The nanobody studied here covers one side of a bacterial DUF2007 domain-containing protein, where a strand near the N-terminus lies beside a helical stretch near the C-terminus. All structures and outcomes below are computed predictions, not measurements.

Target: MKRIFTGPSLEAKRLCAELMEIGIRPVERSDHNSSVMGGFTASIPDQVMLFITEEQFEKAAPIINAFMQEQQG

Starting nanobody: QVQLQESGGGLVQPGGSLRLSCAASGSSATIYLMGWYRQAPGKQREQVATILRSGTTNYADSVKGRFTISRDNAKNTVYLQMNSLKPEDTAVYYCNAQYIDDDDDAQQSWGQGTQVTVSS

Predicted complex (target, then binder):
């Protein structure tokens, strides 16, 4: 498995949607550690990782490349 | 990790030709995609041509039939042969490589860019 993304869940969903259009469903891993103890918490940083196989990477590479270009800002 | 060095840009008259080169160094990582992007002033960066490790190519419609991308695996180098150049091809051309590093993470590298100017 190759890690193709780490970051906010919203961006992970966008990349996942693009890959699913070409028949690739990434494996998602996230930390669901909540530290909220009854108070207001503005946010807990989301760190979502997406993984695909090396076989899938060849087909996905153009999409991943374009997505990473946007992230480089 | 992977470092990219571009060469071959310059000033050329319409209808002319240029050949861009981009050499990858600085890592033994497998490079799955190499390609050329371009950006004209005031415009968004656009894909020009890409080549996969398998040899599969893809071209923007605006350059298809005029530009040819090729790859020399022994030298880790990609080339862009640009023929029948038009003023709208004027831009800074950037080399890009996408690779998987030793930690199984997808990474990319960009070159510094080389100016191509097509003007009479």
């Amino acid at each position: 498995m190759k890690r193709i993304f780490t970051g906010p869940s919203l961006e992970a969903k966008r990349l996942c949607a693009e890959l699913m259009e070409i028949g690739i469903r990434p494996v998602e891993r996230s930390d669901h550690n909540s530290s909220v103890m009854g108070g207001f918490t503005a946010s807990i940083p989301d760190q979502v990782m997406l993984f695909i196989t090396e076989e899938q990477f060849e087909k996905a590479a153009p999409i991943i490349n374009a997505f990473m270009q946007e992230q480089q800002g | 990790q992977v470092q990219l060095q571009e060469s071959g840009g310059g000033l050329v008259q319409p209808g002319g030709s240029l050949r861009l080169s981009c050499a990858a160094s600085g890592s033994s990582a497998t490079i799955y995609l190499m390609g050329w992007y371009r950006q004209a002033p005031g415009k968004q960066r656009e894909q020009v041509a890409t080549i996969l490790r398998s040899g599969t190519t893809n071209y923007a419609d605006s350059v298809k039939g005029r530009f040819t991308i090729s790859r020399d695996n022994a030298k880790n180098t990609v080339y862009l042969q640009m023929n029948s150049l038009k003023p709208e091809d004027t831009a800074v051309y950037y080399c890009n490589a996408q690779y998987i590093d030793d930690d199984d993470d997808a990474q990319q590298s960009w070159g510094q860019g080389t100016q191509v100017t097509v003007s009479s």

Numbering is sequential along each chain, not by an antibody scheme. Every mutation is in the nanobody, and the starting design is the first running best.

Variant 1 changes Tyr32 to Val in CDR1 and Ile100 to Tyr in CDR3. Tyr32 hydrogen-bonds to the target's Glu54 and packs against it and Phe57, while Ile100 rests on the target's Lys2 and Phe57. What happens to complex formation?

Result: It is predicted to be strongly disfavoured, with no reliable binding pose. Both mutations may disturb the packing around the target's Phe57, but their effects cannot be separated.

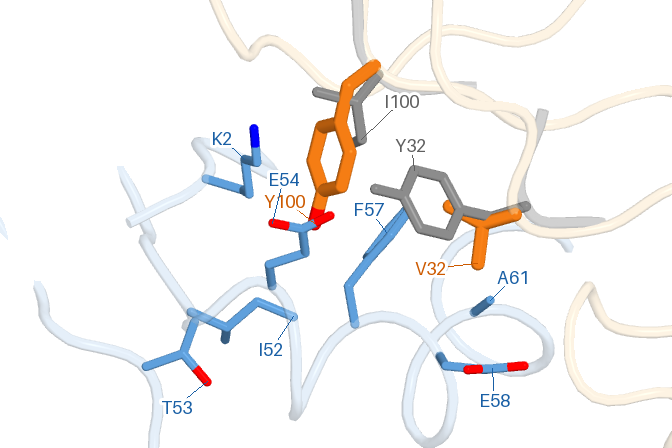
Tyr32 to Val and Ile100 to Tyr near the target's Lys2, Glu54 and Phe57, with old side chains gray, new ones orange and target residues blue. Each close-up shows one of several predicted models, with close polar atoms joined by dashes; only those that persist from model to model count as bonds in the text.

Variant 2 changes Leu33 to Gly. This CDR1 leucine lies against the target's Ala61, Pro62 and Asn65. Does the variant retain less affinity than the running best?

Result: Yes, far less is predicted, and the nanobody finds no convincing position. Glycine probably leaves a gap over this largely nonpolar patch and may also loosen the loop.

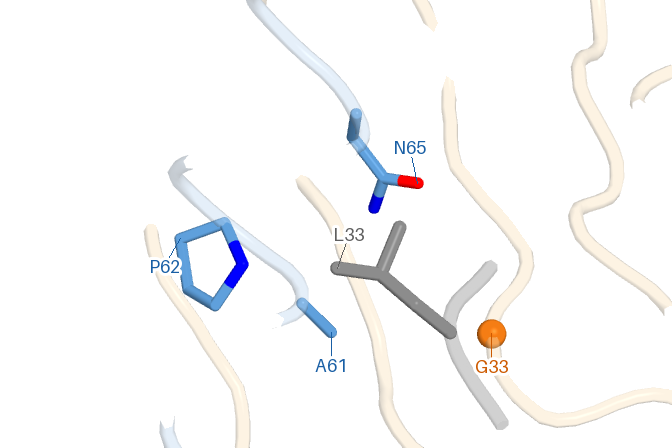
Leu33 to Gly beside the target's Ala61, Pro62 and Asn65.

Variant 3 changes Leu52 to Tyr in CDR2 and Asn96 to Phe in CDR3. Leu52 only grazes the target's Glu58 and Ala61, and Asn96 hydrogen-bonds to the target's Asn65. Which binds more tightly, variant or running best?

Result: The running best, by a wide predicted margin. The variant's placement is uncertain. Either ring could crowd the helix, and phenylalanine cannot supply the hydrogen bond.

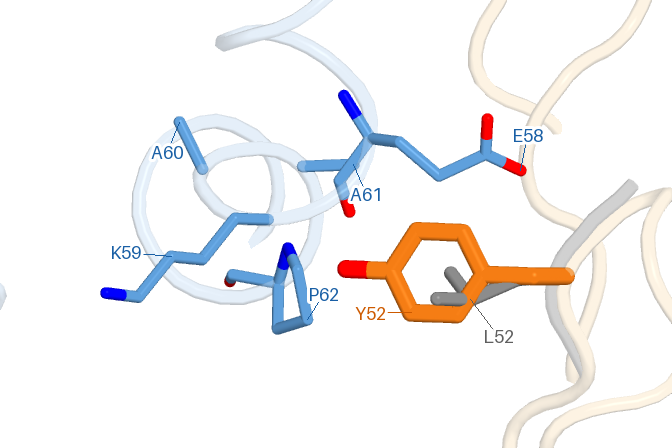
Leu52 to Tyr, overlaid on the earlier design's pose, near the target's Glu58, Ala61 and Pro62.

Variant 4 changes Asp104 to Glu and Ala106 to Met in CDR3. Both original residues form backbone-to-backbone hydrogen bonds with the target's Arg3. Asp104 also packs and forms a salt bridge with the target's Lys2, while Ala106 touches its Ile4 and Phe57. How is complex formation affected?

Result: It is predicted to be heavily disfavoured, and no dependable pose emerges. The charge is preserved, so the trouble may be the fit of the loop against the strand, through either mutation.

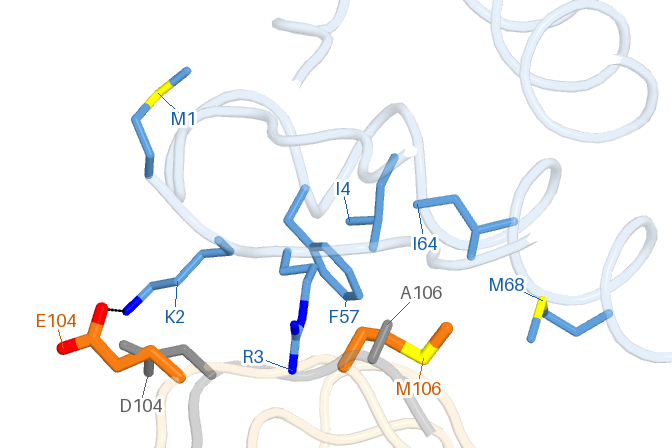
Asp104 to Glu and Ala106 to Met near the target's Lys2, Arg3, Ile4 and Phe57.

Variant 5 changes only Tyr32 to Met, replacing the ring that contacts the target's Glu54 and Phe57. Is less affinity retained?

Result: Yes, the prediction is lower. Met32 still packs on the target's Phe57 but loses Glu54. A flexible, nonpolar chain seems to do only part of tyrosine's job.

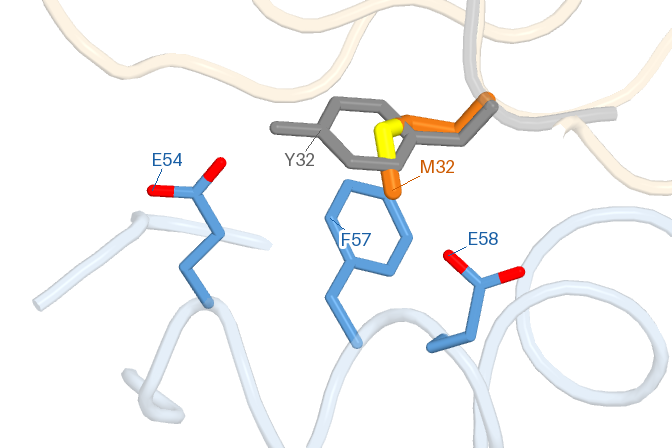
Tyr32 to Met beside the target's Glu54, Phe57 and Glu58.

Variant 6 changes Asn96 to Trp and Asp104 to Tyr, replacing the hydrogen-bond partner of the target's Asn65 and the salt-bridge partner of its Lys2. Does the variant or the running best bind more tightly?

Result: The running best is predicted to bind much more tightly, and the variant has no trustworthy pose. Added bulk, lost charge or both could be responsible.

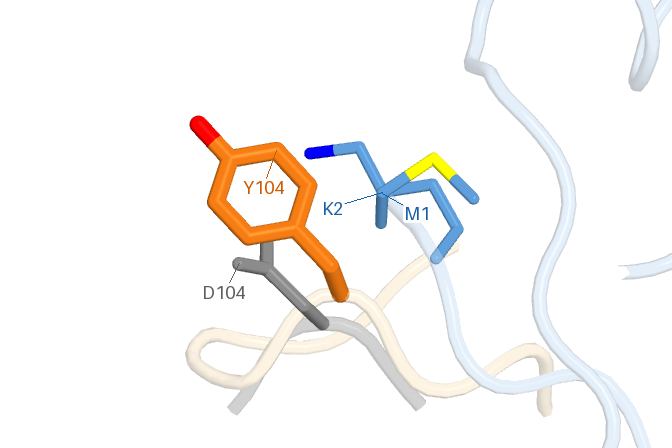
Asp104 to Tyr, overlaid on the earlier design's pose, near the target's Met1 and Lys2.

Variant 7 changes Ala106 to Trp. The alanine bonds to the target's Arg3 backbone and touches its Ile4 and Phe57. What does this do to complex formation?

Result: It is predicted to be essentially unaffected, so the mutation is not kept. Trp106 preserves those contacts and also reaches the target's Ala61, Ile64 and Met68. The nanobody's Gln47 and Gln98 gain hydrogen bonds to the target's Asn65, but Asn96 loses its own, and Tyr32 lets go of the target's Glu54. Gains and losses appear to cancel. Since tryptophan fits, size at position 106 is unlikely to explain variant 4 by itself.

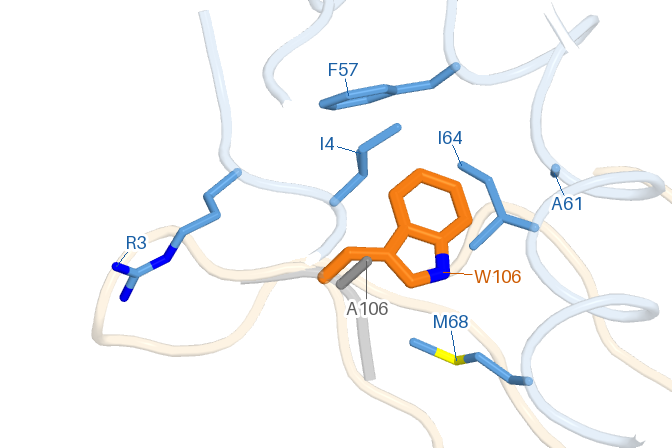
Ala106 to Trp among the target's Arg3, Ile4, Phe57, Ala61, Ile64 and Met68.

Variant 8 changes Tyr32 to Leu, again at the contact with the target's Glu54 and Phe57. Does it retain less affinity than the running best?

Result: Yes, far less in the prediction, with no settled pose. Hydrophobicity alone seems insufficient here, and branched leucine may adapt to the surface less easily than methionine.

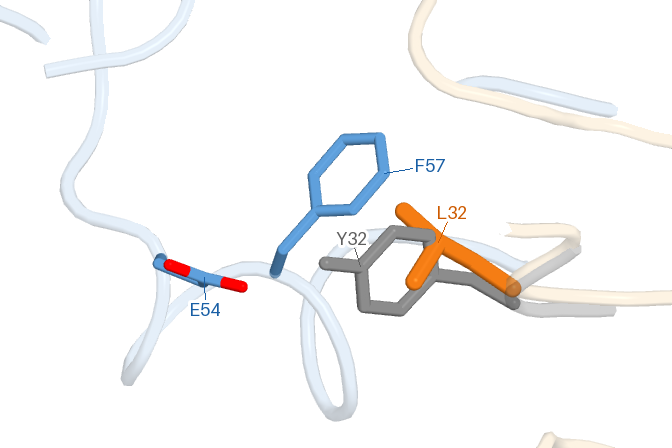
Tyr32 to Leu beside the target's Glu54 and Phe57.

Variant 9 changes Tyr32 to Arg and Gln98 to Ala. Tyr32 meets the target's Glu54 and Phe57, and Gln98 in CDR3 lies across its Phe57, Ala61, Ile64 and Asn65. Which is the tighter binder, variant or running best?

Result: The running best, by a large computed margin. No credible pose is found for the variant. Arginine could in principle pair with glutamate, but losing the ring, shortening residue 98 or both may leave the helix poorly covered.

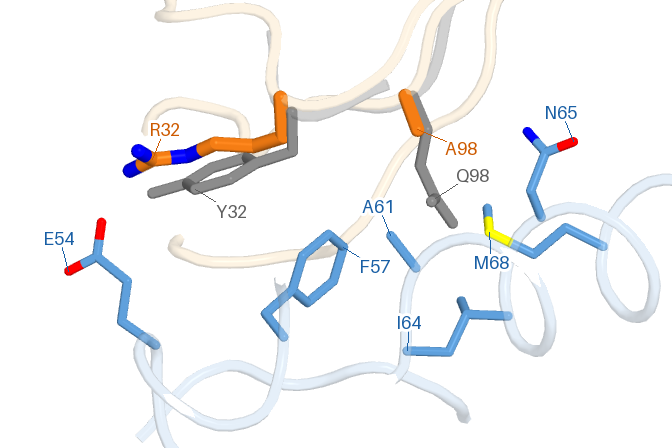
Tyr32 to Arg and Gln98 to Ala, overlaid on the earlier design's pose, near the target's Glu54, Phe57, Ala61, Ile64 and Asn65.

Variant 10 changes Asn96 to Thr and Gln107 to Trp in CDR3. Asn96 hydrogen-bonds to the target's Asn65, and Gln107 just brushes the target's Met68. How does complex formation respond?

Result: It is predicted to be disfavoured. Thr96 hardly reaches the target's Asn65, and Trp107 makes no lasting contact. The nanobody's Arg45 picks up the target's Gln69, and its Gln108 engages Asn65, apparently without compensating. The lost hydrogen bond is a plausible cause, though it is not isolated.

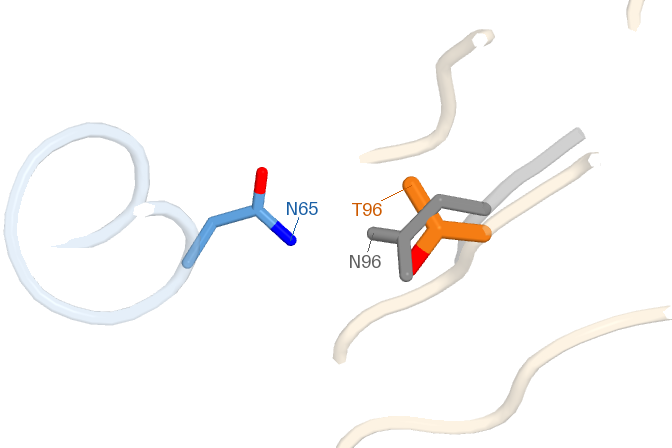
Asn96 to Thr beside the target's Asn65.

Variant 11 changes Thr56 to Ser, at a CDR2 position with no persistent target contact. Does it retain less affinity?

Result: No, it is predicted to hold more, and it becomes the running best. Ser56 also stays clear of the target. Elsewhere, the nanobody's Tyr37 gains a hydrogen bond to the target's Gln69, and Gln98 gains bonds to the target's Asn65. Packing of Tyr32 on Glu54 and of Gln98 on Ile64 is lost. The effect is presumably indirect, and the contacts do not reveal how serine causes it.

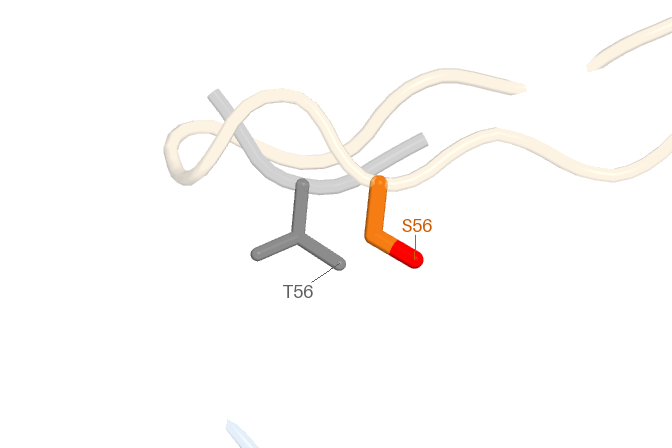
Thr56 to Ser, with no target residue close enough to be drawn.

Variant 12 changes Tyr32 to Leu and Leu52 to Ile. In the running best, Tyr32 bonds to the target's Glu54 and packs on its Phe57 and Glu58, while Leu52 rests on its Pro62. Which of the two designs binds more tightly?

Result: The prediction strongly favours the running best, and the variant cannot be placed reliably. Leu32 alone behaves similarly in variant 8, so this says little about Ile52.

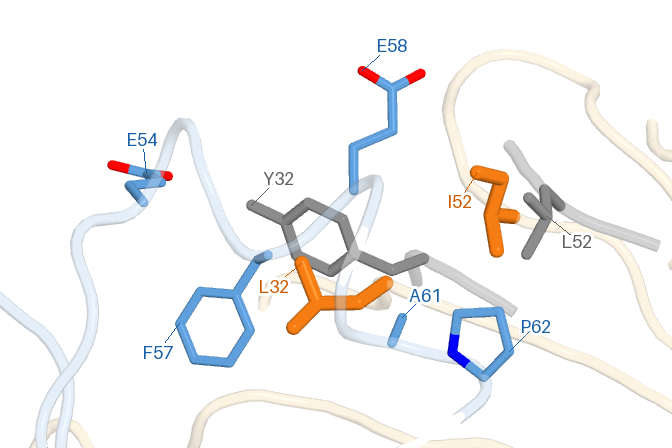
Tyr32 to Leu and Leu52 to Ile near the target's Glu54, Phe57, Glu58 and Pro62.

Variant 13 changes Asp105 to Gln in CDR3. The aspartate packs against the target's Arg3 and forms a salt bridge with it. What is the effect on complex formation?

Result: It is predicted to be disfavoured. Gln105 still packs on Arg3, with a hydrogen bond replacing the salt bridge. The nanobody's Gln108 gains a bond to the target's Gln69, but the bonds Tyr37 and Gln98 acquired in variant 11 disappear. The cost may lie in those wider shifts as much as in the lost charge.

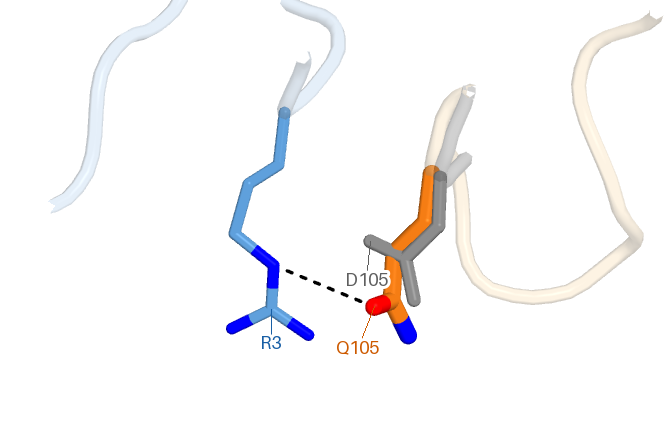
Asp105 to Gln beside the target's Arg3.

Variant 14 changes Ile100 to Met and Ala106 to Ile. Ile100 touches the target's Lys2 and Phe57, and Ala106 meets its Arg3 backbone, Ile4 and Phe57. Does the variant retain less affinity?

Result: Yes, much less is expected, and no clear pose forms. Both replacements are hydrophobic, which suggests that shape matters where strand meets helix. Neither can be blamed individually.

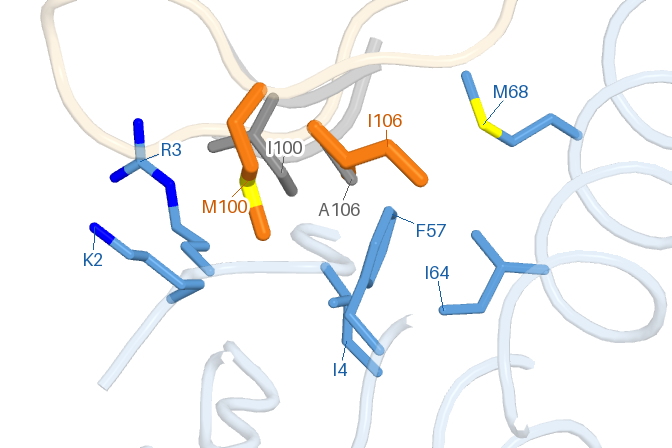
Ile100 to Met and Ala106 to Ile near the target's Lys2, Arg3, Ile4 and Phe57.

Variant 15 changes Tyr32 to Thr and Asp104 to Pro. Tyr32 contacts the target's Glu54, Phe57 and Glu58, while Asp104 holds its Lys2 and the Arg3 backbone. Which binds more tightly, this variant or the running best?

Result: The running best, by far, in the prediction. The variant lacks a believable pose. Threonine has little of tyrosine's reach, and proline removes a charge and constrains the backbone, so either could be costly.

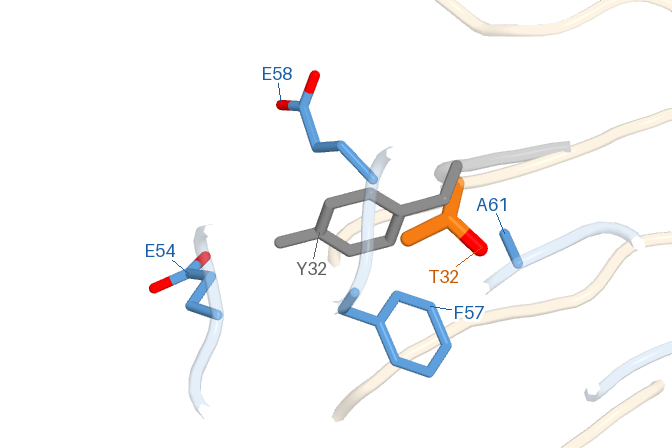
Tyr32 to Thr, overlaid on the earlier design's pose, near the target's Glu54, Phe57, Glu58 and Ala61.

Variant 16 changes Asp105 to Asn and Gln108 to Leu in CDR3. Asp105 forms the salt bridge with the target's Arg3, and Gln108 packs on the target's Met68 and bonds to its Gln72. How does complex formation change?

Result: It is predicted to be favoured, and both mutations join Ser56 in the running best. Asn105 packs on and hydrogen-bonds to the target's Arg3, while Leu108 covers its Met68 and Gln69. The nanobody's Ser54 and Trp110 gain bonds to the target's Glu58 and Gln72, respectively. Leucine plausibly suits the nonpolar methionine, though the credit cannot be divided. The salt bridge is evidently dispensable in this combination.

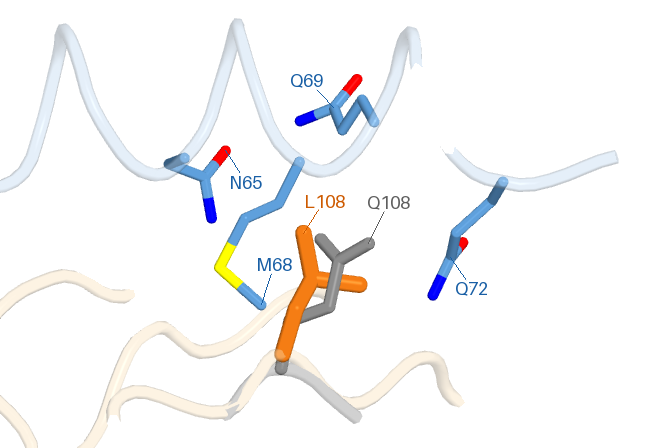
Gln108 to Leu near the target's Asn65, Met68, Gln69 and Gln72.

Variant 17 changes Gln98 to Leu and Asn105 to Tyr. Gln98 packs on the target's Phe57 and Asn65 and hydrogen-bonds to the latter, while Asn105 contacts only the target's Arg3. Is less affinity retained than in the running best?

Result: No, more is predicted, and both mutations are kept. Leu98 gives up the hydrogen bonds and packs on the target's Phe57, Ala61 and Ile64. Tyr105 lies along the target's Arg3, Ile4 and Phe5 and bonds to the Thr6 backbone. The nanobody's Leu33 gains contact with the target's Asn65, while Tyr32 loses Glu58. A better match to the nonpolar helix face, broader coverage of the strand or both may explain the gain.

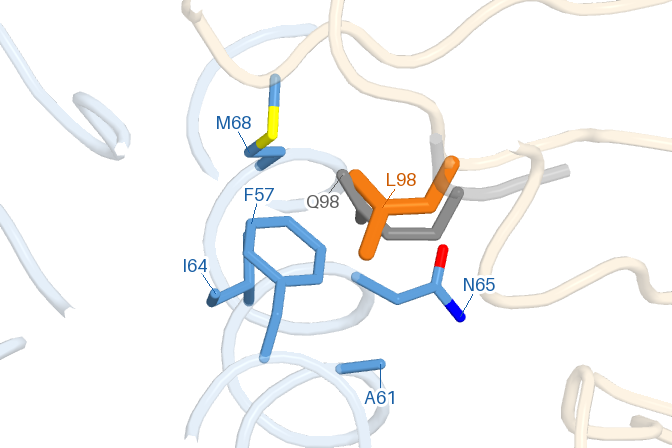
Gln98 to Leu among the target's Phe57, Ala61, Ile64, Asn65 and Met68.

Variant 17 is the best design overall. It carries Thr56 to Ser, Gln98 to Leu, Asp105 to Tyr and Gln108 to Leu, and is predicted to bind far better than the start, through a confidently modelled interface.

Final nanobody: QVQLQESGGGLVQPGGSLRLSCAASGSSATIYLMGWYRQAPGKQREQVATILRSGSTNYADSVKGRFTISRDNAKNTVYLQMNSLKPEDTAVYYCNALYIDDDDYAQLSWGQGTQVTVSS

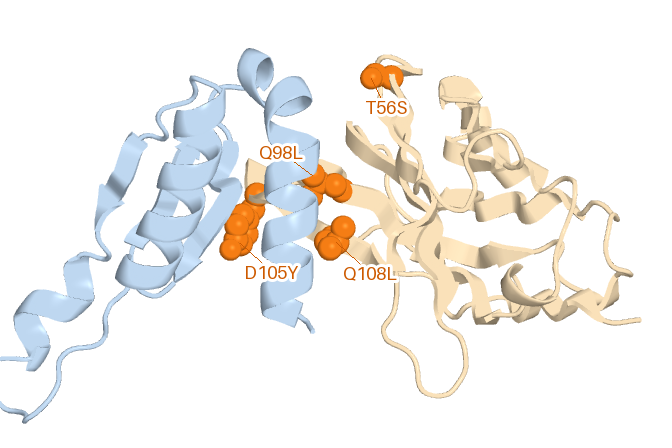
The whole final complex, with the target pale blue, the nanobody pale orange and side chains that differ from the start as orange spheres.

The predictions favour a binder that grips strand and helix together. Along the strand, they favour backbone pairing of the nanobody's Asp104 and Ala106 with the target's Arg3, an acidic side chain at 104 for Lys2, and a tyrosine at 105 reaching towards Thr6. On the helix, they favour hydrophobic side chains at nanobody positions 33, 98, 100 and 108, covering the target's Phe57, Ala61, Pro62, Ile64 and Met68. Around these sit polar partners: Tyr32 for the target's Glu54, Ser54 for Glu58, Tyr37 and Asn96 for Asn65, and Trp110 for Gln72. Serine at 56 is preferred to threonine for reasons that remain unclear.

The clearest things to avoid are replacing Tyr32 and stripping the side chain from Leu33. Changes at nanobody positions 52, 96, 100 and 104 also fare poorly, though only ever in pairs, so that warning is less certain. Extra bulk at 106 can fit, but brings no predicted gain.